The target was the constitutive methylated-DNA--protein-cysteine methyltransferase from Bacteroidota, or possibly one domain of it.

Target sequence: MSNDLSSLYLKVWELTAQVPYGRVTTYGAIANAIGSKSSARFVGIALAHCYLAPFYVPAHRVVNRNGLLTGRHHFPGNQMQELLENEGIIVTDNQVKKFKELFWQDWNERQCK

Starting antibody Fv, numbered sequentially along each chain: VH: QVQLVQSGAEVKKPGSSVKVSCKASGGNSKDAYIHWVRQAPGQGLEWMGGIILLIEYADYNQRFKGRVTITADESTSTAYMELSSLRSEDTAVYYCARHKRGKKTGTYESYWGQGTLVTVSS VL: DIVMTQTPLSLSVTPGQPASISCRSSQSLLQSNGLTYLHWYLQKPGQSPQLLIYFVSNRASGVPDRFSGSGSGTDFTLKISRVEAEDVGVYYCMQDVQQPLTFGQGTKLEIK

The two are predicted to dock like this:
């Protein structure tokens, strides 16, 4: 596997690890933050392998652009929803309630510090 | 069951290099993390680095100052650790270990090779 | 680096007596998934390390129920309710929250 592909996996994992407790982001937001216009689909593939990362990756905090838990199939049972609820995030019908308020994509602000 | 078999003991002179192999058998190798741990005589365990087989990404303990190179060969299910610029204090048993966190949260497996004694003497 | 500190470093126990080994980490090993990334290994004389306890309190396959683990955050304990001769060796705690992976110094268990 080329260094470019492994770099993209690590970038997805690193960006996801920065999402704050009690907040969510999207596959598309992560893809855009990488800057290469990697696809939301690639982000989903990389997150499905996040258990291989050399650090903890809170993959449950990544949802689709409509706040739907489309990645829930990578978690046992209802664990994706349970992890979000443990952080104070309300999920109804596999969708994050108040998604617009909880949406986070402030990676550029962290770089300025 | 996953089984890790390491290459045999080596006697090396200071300043040379050693490359230890670790062959996995009896399981799926791609979704695993292979790491290397050494143990000097009478001392504890020291992590040297590891490799994520799926993406062939290796990361290293900074204590080795770039003397360690970890690679893998998917076609033979073998990981390698090469330690260069050997010193007498590098005399140790070198272990490979496969850590497998299950895709499901809360599962964990750890399998170790038999160890490879590397003796560095003048 | 997360520093792992074990006490005692050596323990001599009469067969049938309990034993207790402490491990302290320099920062919390608890993650937001509710798991605490602290594991225990036993290295018997002349052998490779073997997994004993994972995620604080779960016994690995084949480990007798006289072994138990407990703790939270930064303070962890491995207990052996009744030490047997086969329990001799060096016990290590280890964290894999972040790299570098770090081990405690080891606790050598001997039989009196």
């Amino acid at each position: 596997m080329s260094n470019d592909l492994s770099s993209l996996y690590l970038k997805v994992w690193e960006l996801t690890a920065q999402v704050p407790y009690g907040r969510v982001t999207t596959y598309g937001a992560i893809a855009n933050a990488i800057g290469s216009k990697s696809s939301a689909r690639f982000v989903g593939i990389a997150l499905a392998h996040c258990y291989l990362a050399p650090f903890y990756v809170p993959a449950h905090r990544v949802v689709n652009r409509n706040g739907l838990l489309t990645g829930r199939h990578h978690f046992p049972g209802n664990q994706m929803q349970e992890l979000l609820e443990n952080e104070g995030i309300i999920v109804t019908d596999n969708q994050v309630k108040k998604f617009k308020e909880l949406f986070w994509q402030d990676w550029n602000e962290r770089q300025c510090k | 069951q996953v089984q890790l078999v390491q290459s045999g003991a080596e006697v090396k002179k200071p300043g040379s290099s050693v490359k230890v192999s670790c062959k996995a058998s009896g399981g799926n190798s791609k979704d695993a993390y292979i790491h290397w741990v050494r143990q000097a005589p009478g001392q504890g365990l020291e992590w040297m680095g590891g490799i994520i087989l799926l993406i062939e990404y290796a990361d290293y303990n900074q204590r080795f100052k770039g003397r360690v190179t970890i690679t893998a060969d998917e076609s033979t299910s073998t990981a390698y650790m090469e330690l260069s610029s050997l010193r007498s204090e590098d005399t140790a048993v070198y272990y490979c270990a496969r850590h497998k966190r299950g895709k499901k949260t809360g599962t964990y497996e750890s399998y170790w090779g038999q160890g490879t004694l590397v003796t560095v003497s003048s | 680096d997360i520093v792992m500190t074990q006490t005692p470093l050596s323990l001599s126990v009469t067969p049938g007596q309990p034993a207790s080994i402490s491990c302290r980490s320099s920062q919390s090993l608890l993650q937001s998934n509710g798991l605490t990334y602290l594991h225990w290994y036993l290295q018997k004389p002349g052998q490779s390390p073997q997994l004993l306890i994972y995620f604080v309190s779960n016994r690995a396959s084949g480990v007798p129920d006289r072994f138990s683990g407990s703790g939270s955050g930064t303070d962890f304990t491995l207990k052996i309710s009744r030490v047997e001769a086969e329990d001799v060796g060096v016990y290590y705690c280890m964290q894999d929250v972040q790299q570098p992976l770090t081990f405690g110094q080891g606790t050598k268990l001997e039989i009196k």

All structures and changes in binding described here were predicted by computation, and none was checked by measurement.

The first candidate combined heavy A32G + light N33Y. Heavy A32 in CDR-H1 only grazed target L52, while light N33 in CDR-L1 lay against target Y56 and made a backbone hydrogen bond to it. The pair was inferior to the start by the score. No reliable pose emerged, and the effect of a more flexible glycine could not be separated from that of a bulkier tyrosine.

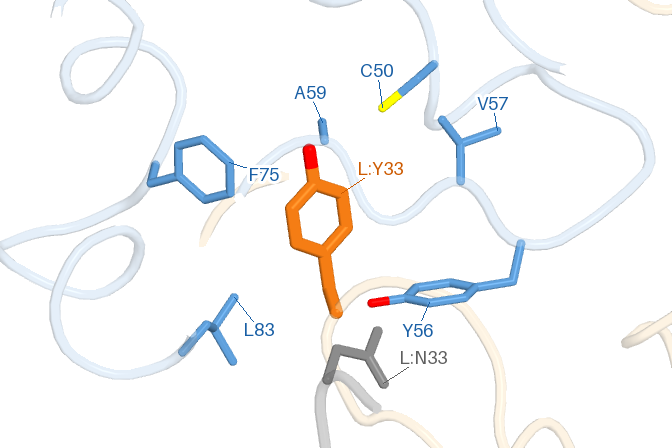
Light N33Y laid onto the earlier design's pose near target Y56, F75 and L83, with the old side chain gray, the new one orange and target residues blue. The close-ups each come from a single predicted structure, whose polar contacts are dashed; the discussion ignores those that don't recur across predictions.

Light Q31Y replaced another CDR-L1 residue resting on target Y56. The predicted effect was negative. The complex could not be placed with confidence, so a poor fit of the rigid ring in place of glutamine remained a conjecture.

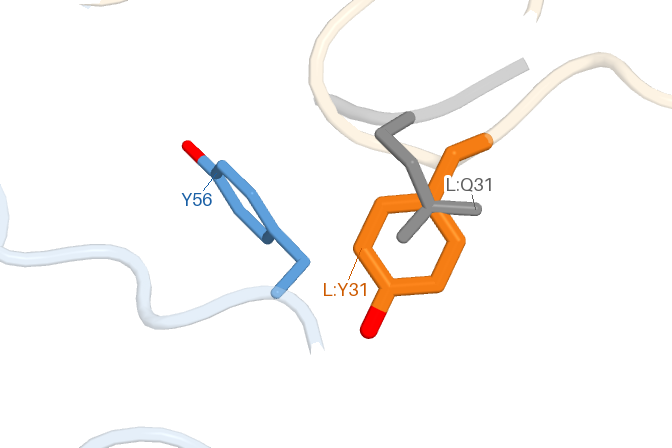
Light Q31Y beside target Y56.

Heavy I55V shortened a CDR-H2 side chain that sat against target S6, Y9 and W13, along one face of a helix. This candidate was inferior by the score. Its pose was uncertain, but valine, one carbon smaller, may have covered that face less fully.

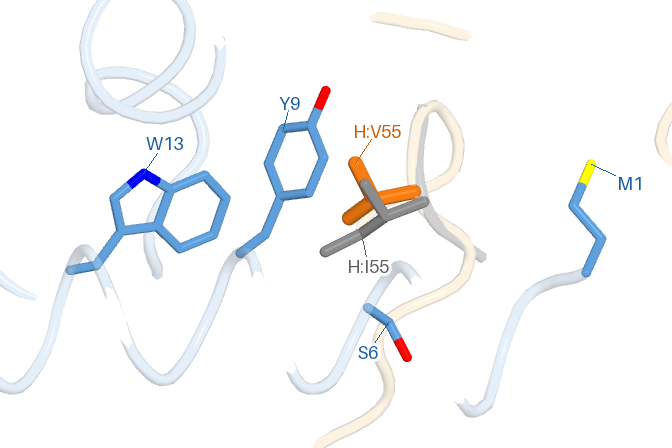
Heavy I55V with target S6, Y9 and W13.

In CDR-H1, heavy D31Y changed an aspartate that brushed target Y51 and L52. The edit had a negative predicted effect, leaving the start as the best design so far. There was no dependable pose to explain why.

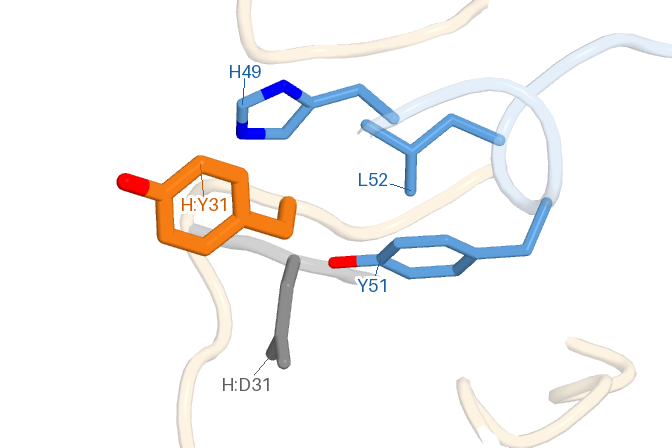
Heavy D31Y near target H49, Y51 and L52.

Light Q99W put tryptophan into CDR-L3, where glutamine had scarcely reached target P54. By the score it was far superior, and it was carried forward. The tryptophan settled against target P54, and the two backbones formed a hydrogen bond. Proline rings pair well with aromatic faces, and that packing probably helped hold the main chains in register.

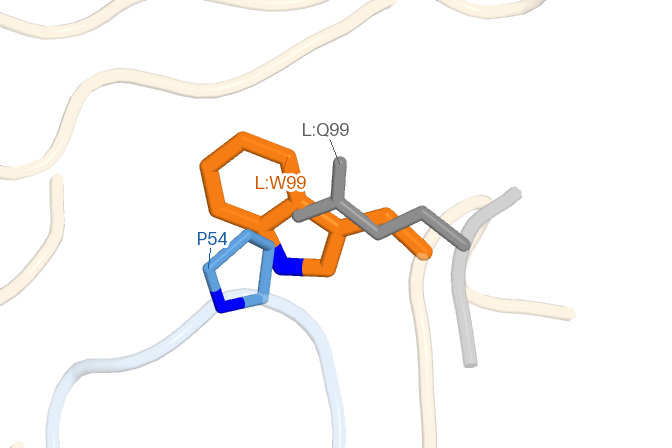
Light Q99W beside target P54.

Heavy D31Y was then tried with light W99 in place, where the aspartate lay against target Y51 and hydrogen-bonded to it. The predicted effect was about neutral, and the edit was not kept. The tyrosine leaned on target H49 instead, while heavy R101 gained a hydrogen bond to the backbone of target A53. The gains may simply have balanced the losses.

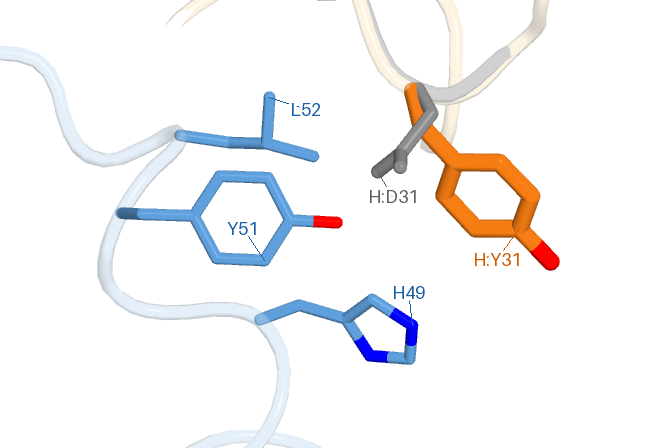
Heavy D31Y with target H49, Y51 and L52.

Light N33H altered the CDR-L1 asparagine that held target Y56 through packing and a backbone hydrogen bond. It was far inferior by the score to the best design so far. Histidine lost both interactions and made only a glancing contact with target L83. Since the earlier candidate with tyrosine here also fared poorly, albeit alongside another edit, a compact side chain seemed to let this loop approach target Y56 more closely than a ring did.

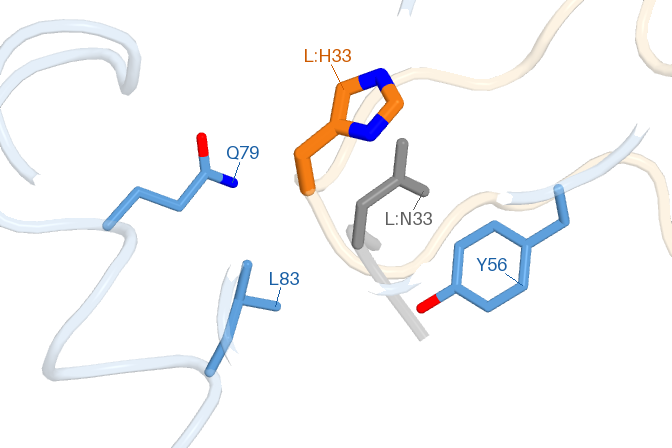
Light N33H among target Y56, Q79 and L83.

Heavy R101V removed a CDR-H3 arginine that hydrogen-bonded to the backbone of target Y51. The score was essentially unchanged, and arginine stayed. Valine only skimmed target Y51, which suggested that the bond was worth little overall, perhaps because ordering and desolvating a long, charged side chain offset it.

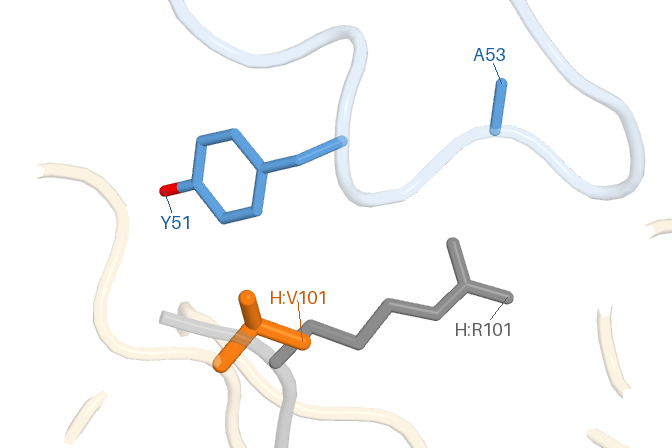
Heavy R101V near target Y51 and A53.

Further along CDR-H3, heavy K104F replaced a lysine that had touched target P76 at the start but now had no consistent partner. The predicted effect was positive, and this became the best design so far. Phenylalanine nestled against target C50, A59, H74 and F75. That largely nonpolar, partly aromatic patch probably suited a ring better than a flexible chain ending in a charge.

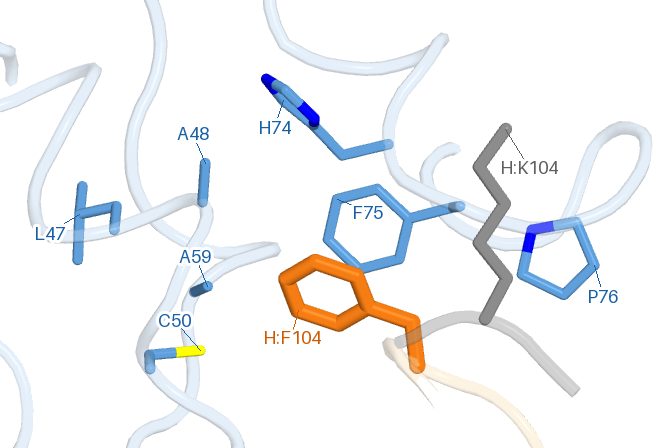
Heavy K104F with target C50, A59, H74 and F75.

The next candidate was heavy I52L + light Q98F. Heavy I52 in CDR-H2 contacted target L52 and P54, and light Q98 in CDR-L3 rested on target F55. Together the edits had a strongly negative predicted effect. The leucine met target W13 and L52, and the phenylalanine stayed on target F55. Elsewhere, heavy D31 lost its packing on target Y51, heavy Y33 its hydrogen bond to that residue's backbone, and light W99 its backbone bond with target P54. The altered shapes may have shifted how the Fv sat, though neither edit could be blamed alone.

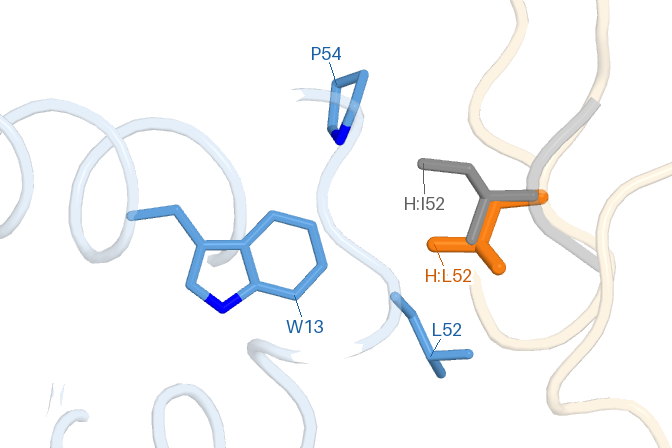
Heavy I52L among target W13, L52 and P54.

Heavy Y33T + light V56A also changed both chains. Heavy Y33 in CDR-H1 lay against target L52 and hydrogen-bonded to the backbone of target Y51, L52 and A53, whereas light V56 in CDR-L2 had no lasting contact. The candidate was superior by the score, and both edits were kept. Threonine just reached target L52, alanine remained without a steady partner, and heavy I52 gained packing on target W13. The smaller residue at heavy 33 may have let CDR-H2 settle closer, but the contacts did not fully explain a gain that cost hydrogen bonds, and neither edit was tested separately.

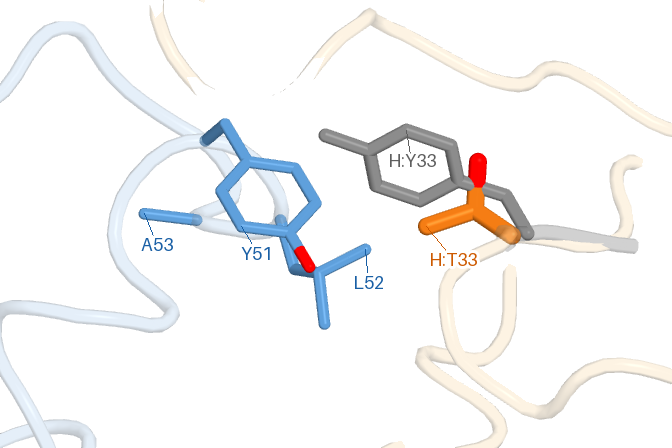
Heavy Y33T beside target Y51, L52 and A53.

Heavy E56G removed a CDR-H2 side chain lying against target M1. The predicted effect was negligible, so glutamate was retained. Glycine made no stable contact, suggesting that packing against the probably mobile N-terminus contributed little.

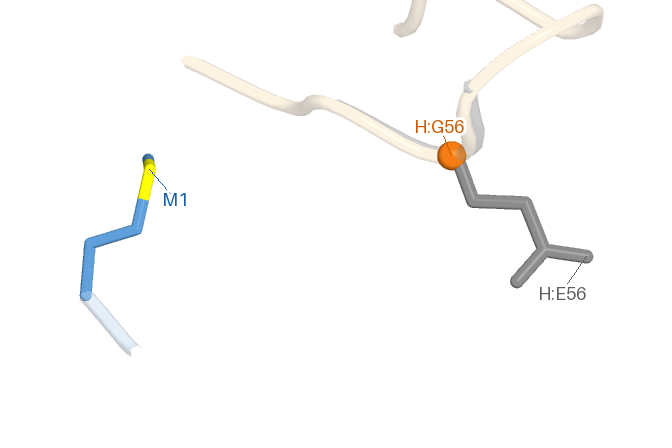
Heavy E56G near target M1.

Heavy A32S added a hydroxyl to the CDR-H1 alanine at the edge of target L52. By the score it was about level with the best design so far, and it was not adopted. Serine kept the same faint contact, its hydroxyl apparently finding no partner on the target.

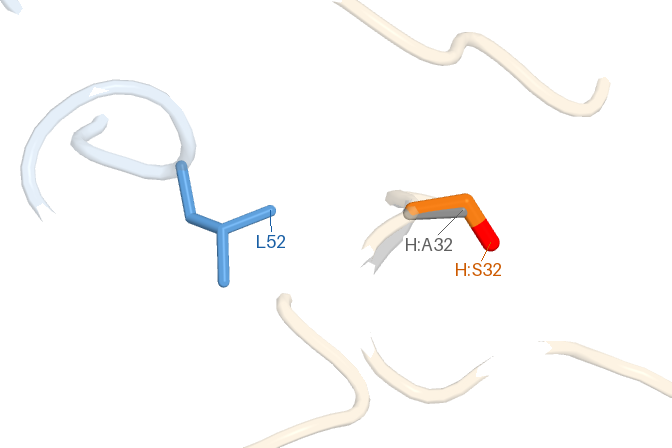
Heavy A32S beside target L52.

Heavy F104Y added a hydroxyl to the CDR-H3 ring, which now sat against target A48, C50, H74 and F75. The score hardly moved, and phenylalanine stayed. Tyrosine preserved those contacts, reached target A59 and hydrogen-bonded to the backbone of target L47. The ring probably supplied most of the benefit, with the new bond merely repaying the cost of taking the hydroxyl out of water.

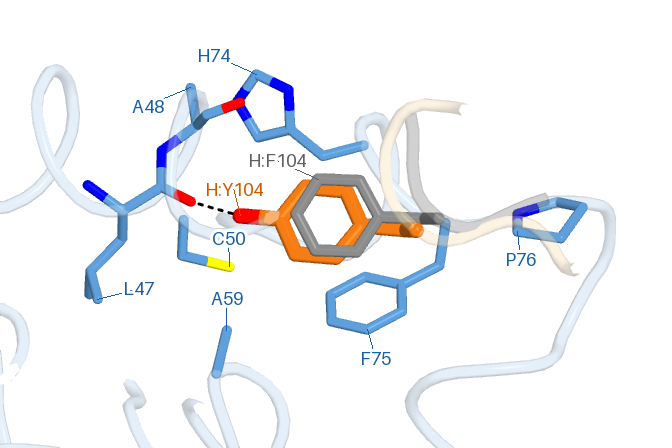
Heavy F104Y with target L47, A48, C50, A59, H74 and F75.

The best design overall carried heavy Y33T + heavy K104F + light V56A + light Q99W. It was far superior to the start by the score, and its interface was modelled with confidence.

Final sequence: VH: QVQLVQSGAEVKKPGSSVKVSCKASGGNSKDATIHWVRQAPGQGLEWMGGIILLIEYADYNQRFKGRVTITADESTSTAYMELSSLRSEDTAVYYCARHKRGKFTGTYESYWGQGTLVTVSS VL: DIVMTQTPLSLSVTPGQPASISCRSSQSLLQSNGLTYLHWYLQKPGQSPQLLIYFASNRASGVPDRFSGSGSGTDFTLKISRVEAEDVGVYYCMQDVQWPLTFGQGTKLEIK

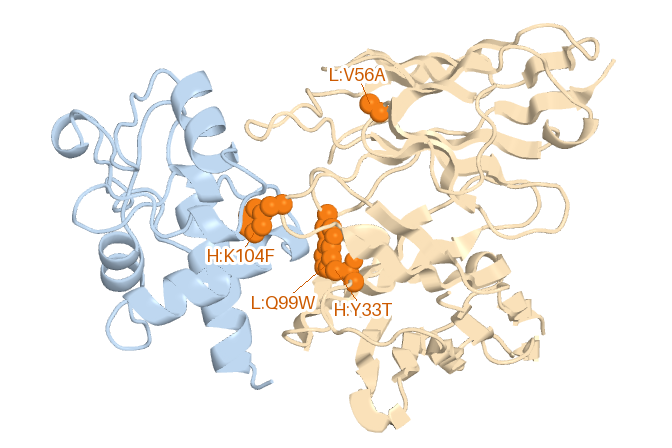
The whole final complex, with the target pale blue, the binder pale orange and the side chains that differ from the start as orange spheres.

Against this target, the predictions favored tryptophan at light 99 on target P54, and phenylalanine or tyrosine at heavy 104 on the patch around target C50, H74 and F75. They favored keeping light Q31 and N33 around target Y56, which light S32, Y37 and the backbone of light V97 also engaged. Hydrophobic CDR-H2 residues carried much of the remaining interface: heavy I52 and L54 on target L52, heavy Y57 on target L10, and heavy I55 on target Y9 and W13.

Heavy 56 and 101 tolerated smaller residues, and extra hydroxyls at heavy 32 and 104 brought no predicted gain. Threonine at heavy 33 was favored as tested, together with light V56A. The changes to avoid, by the predictions, were rings at light 31 or 33, shortening heavy I55 to valine, and the combination heavy I52L + light Q98F, while tyrosine at heavy 31 was neutral at best.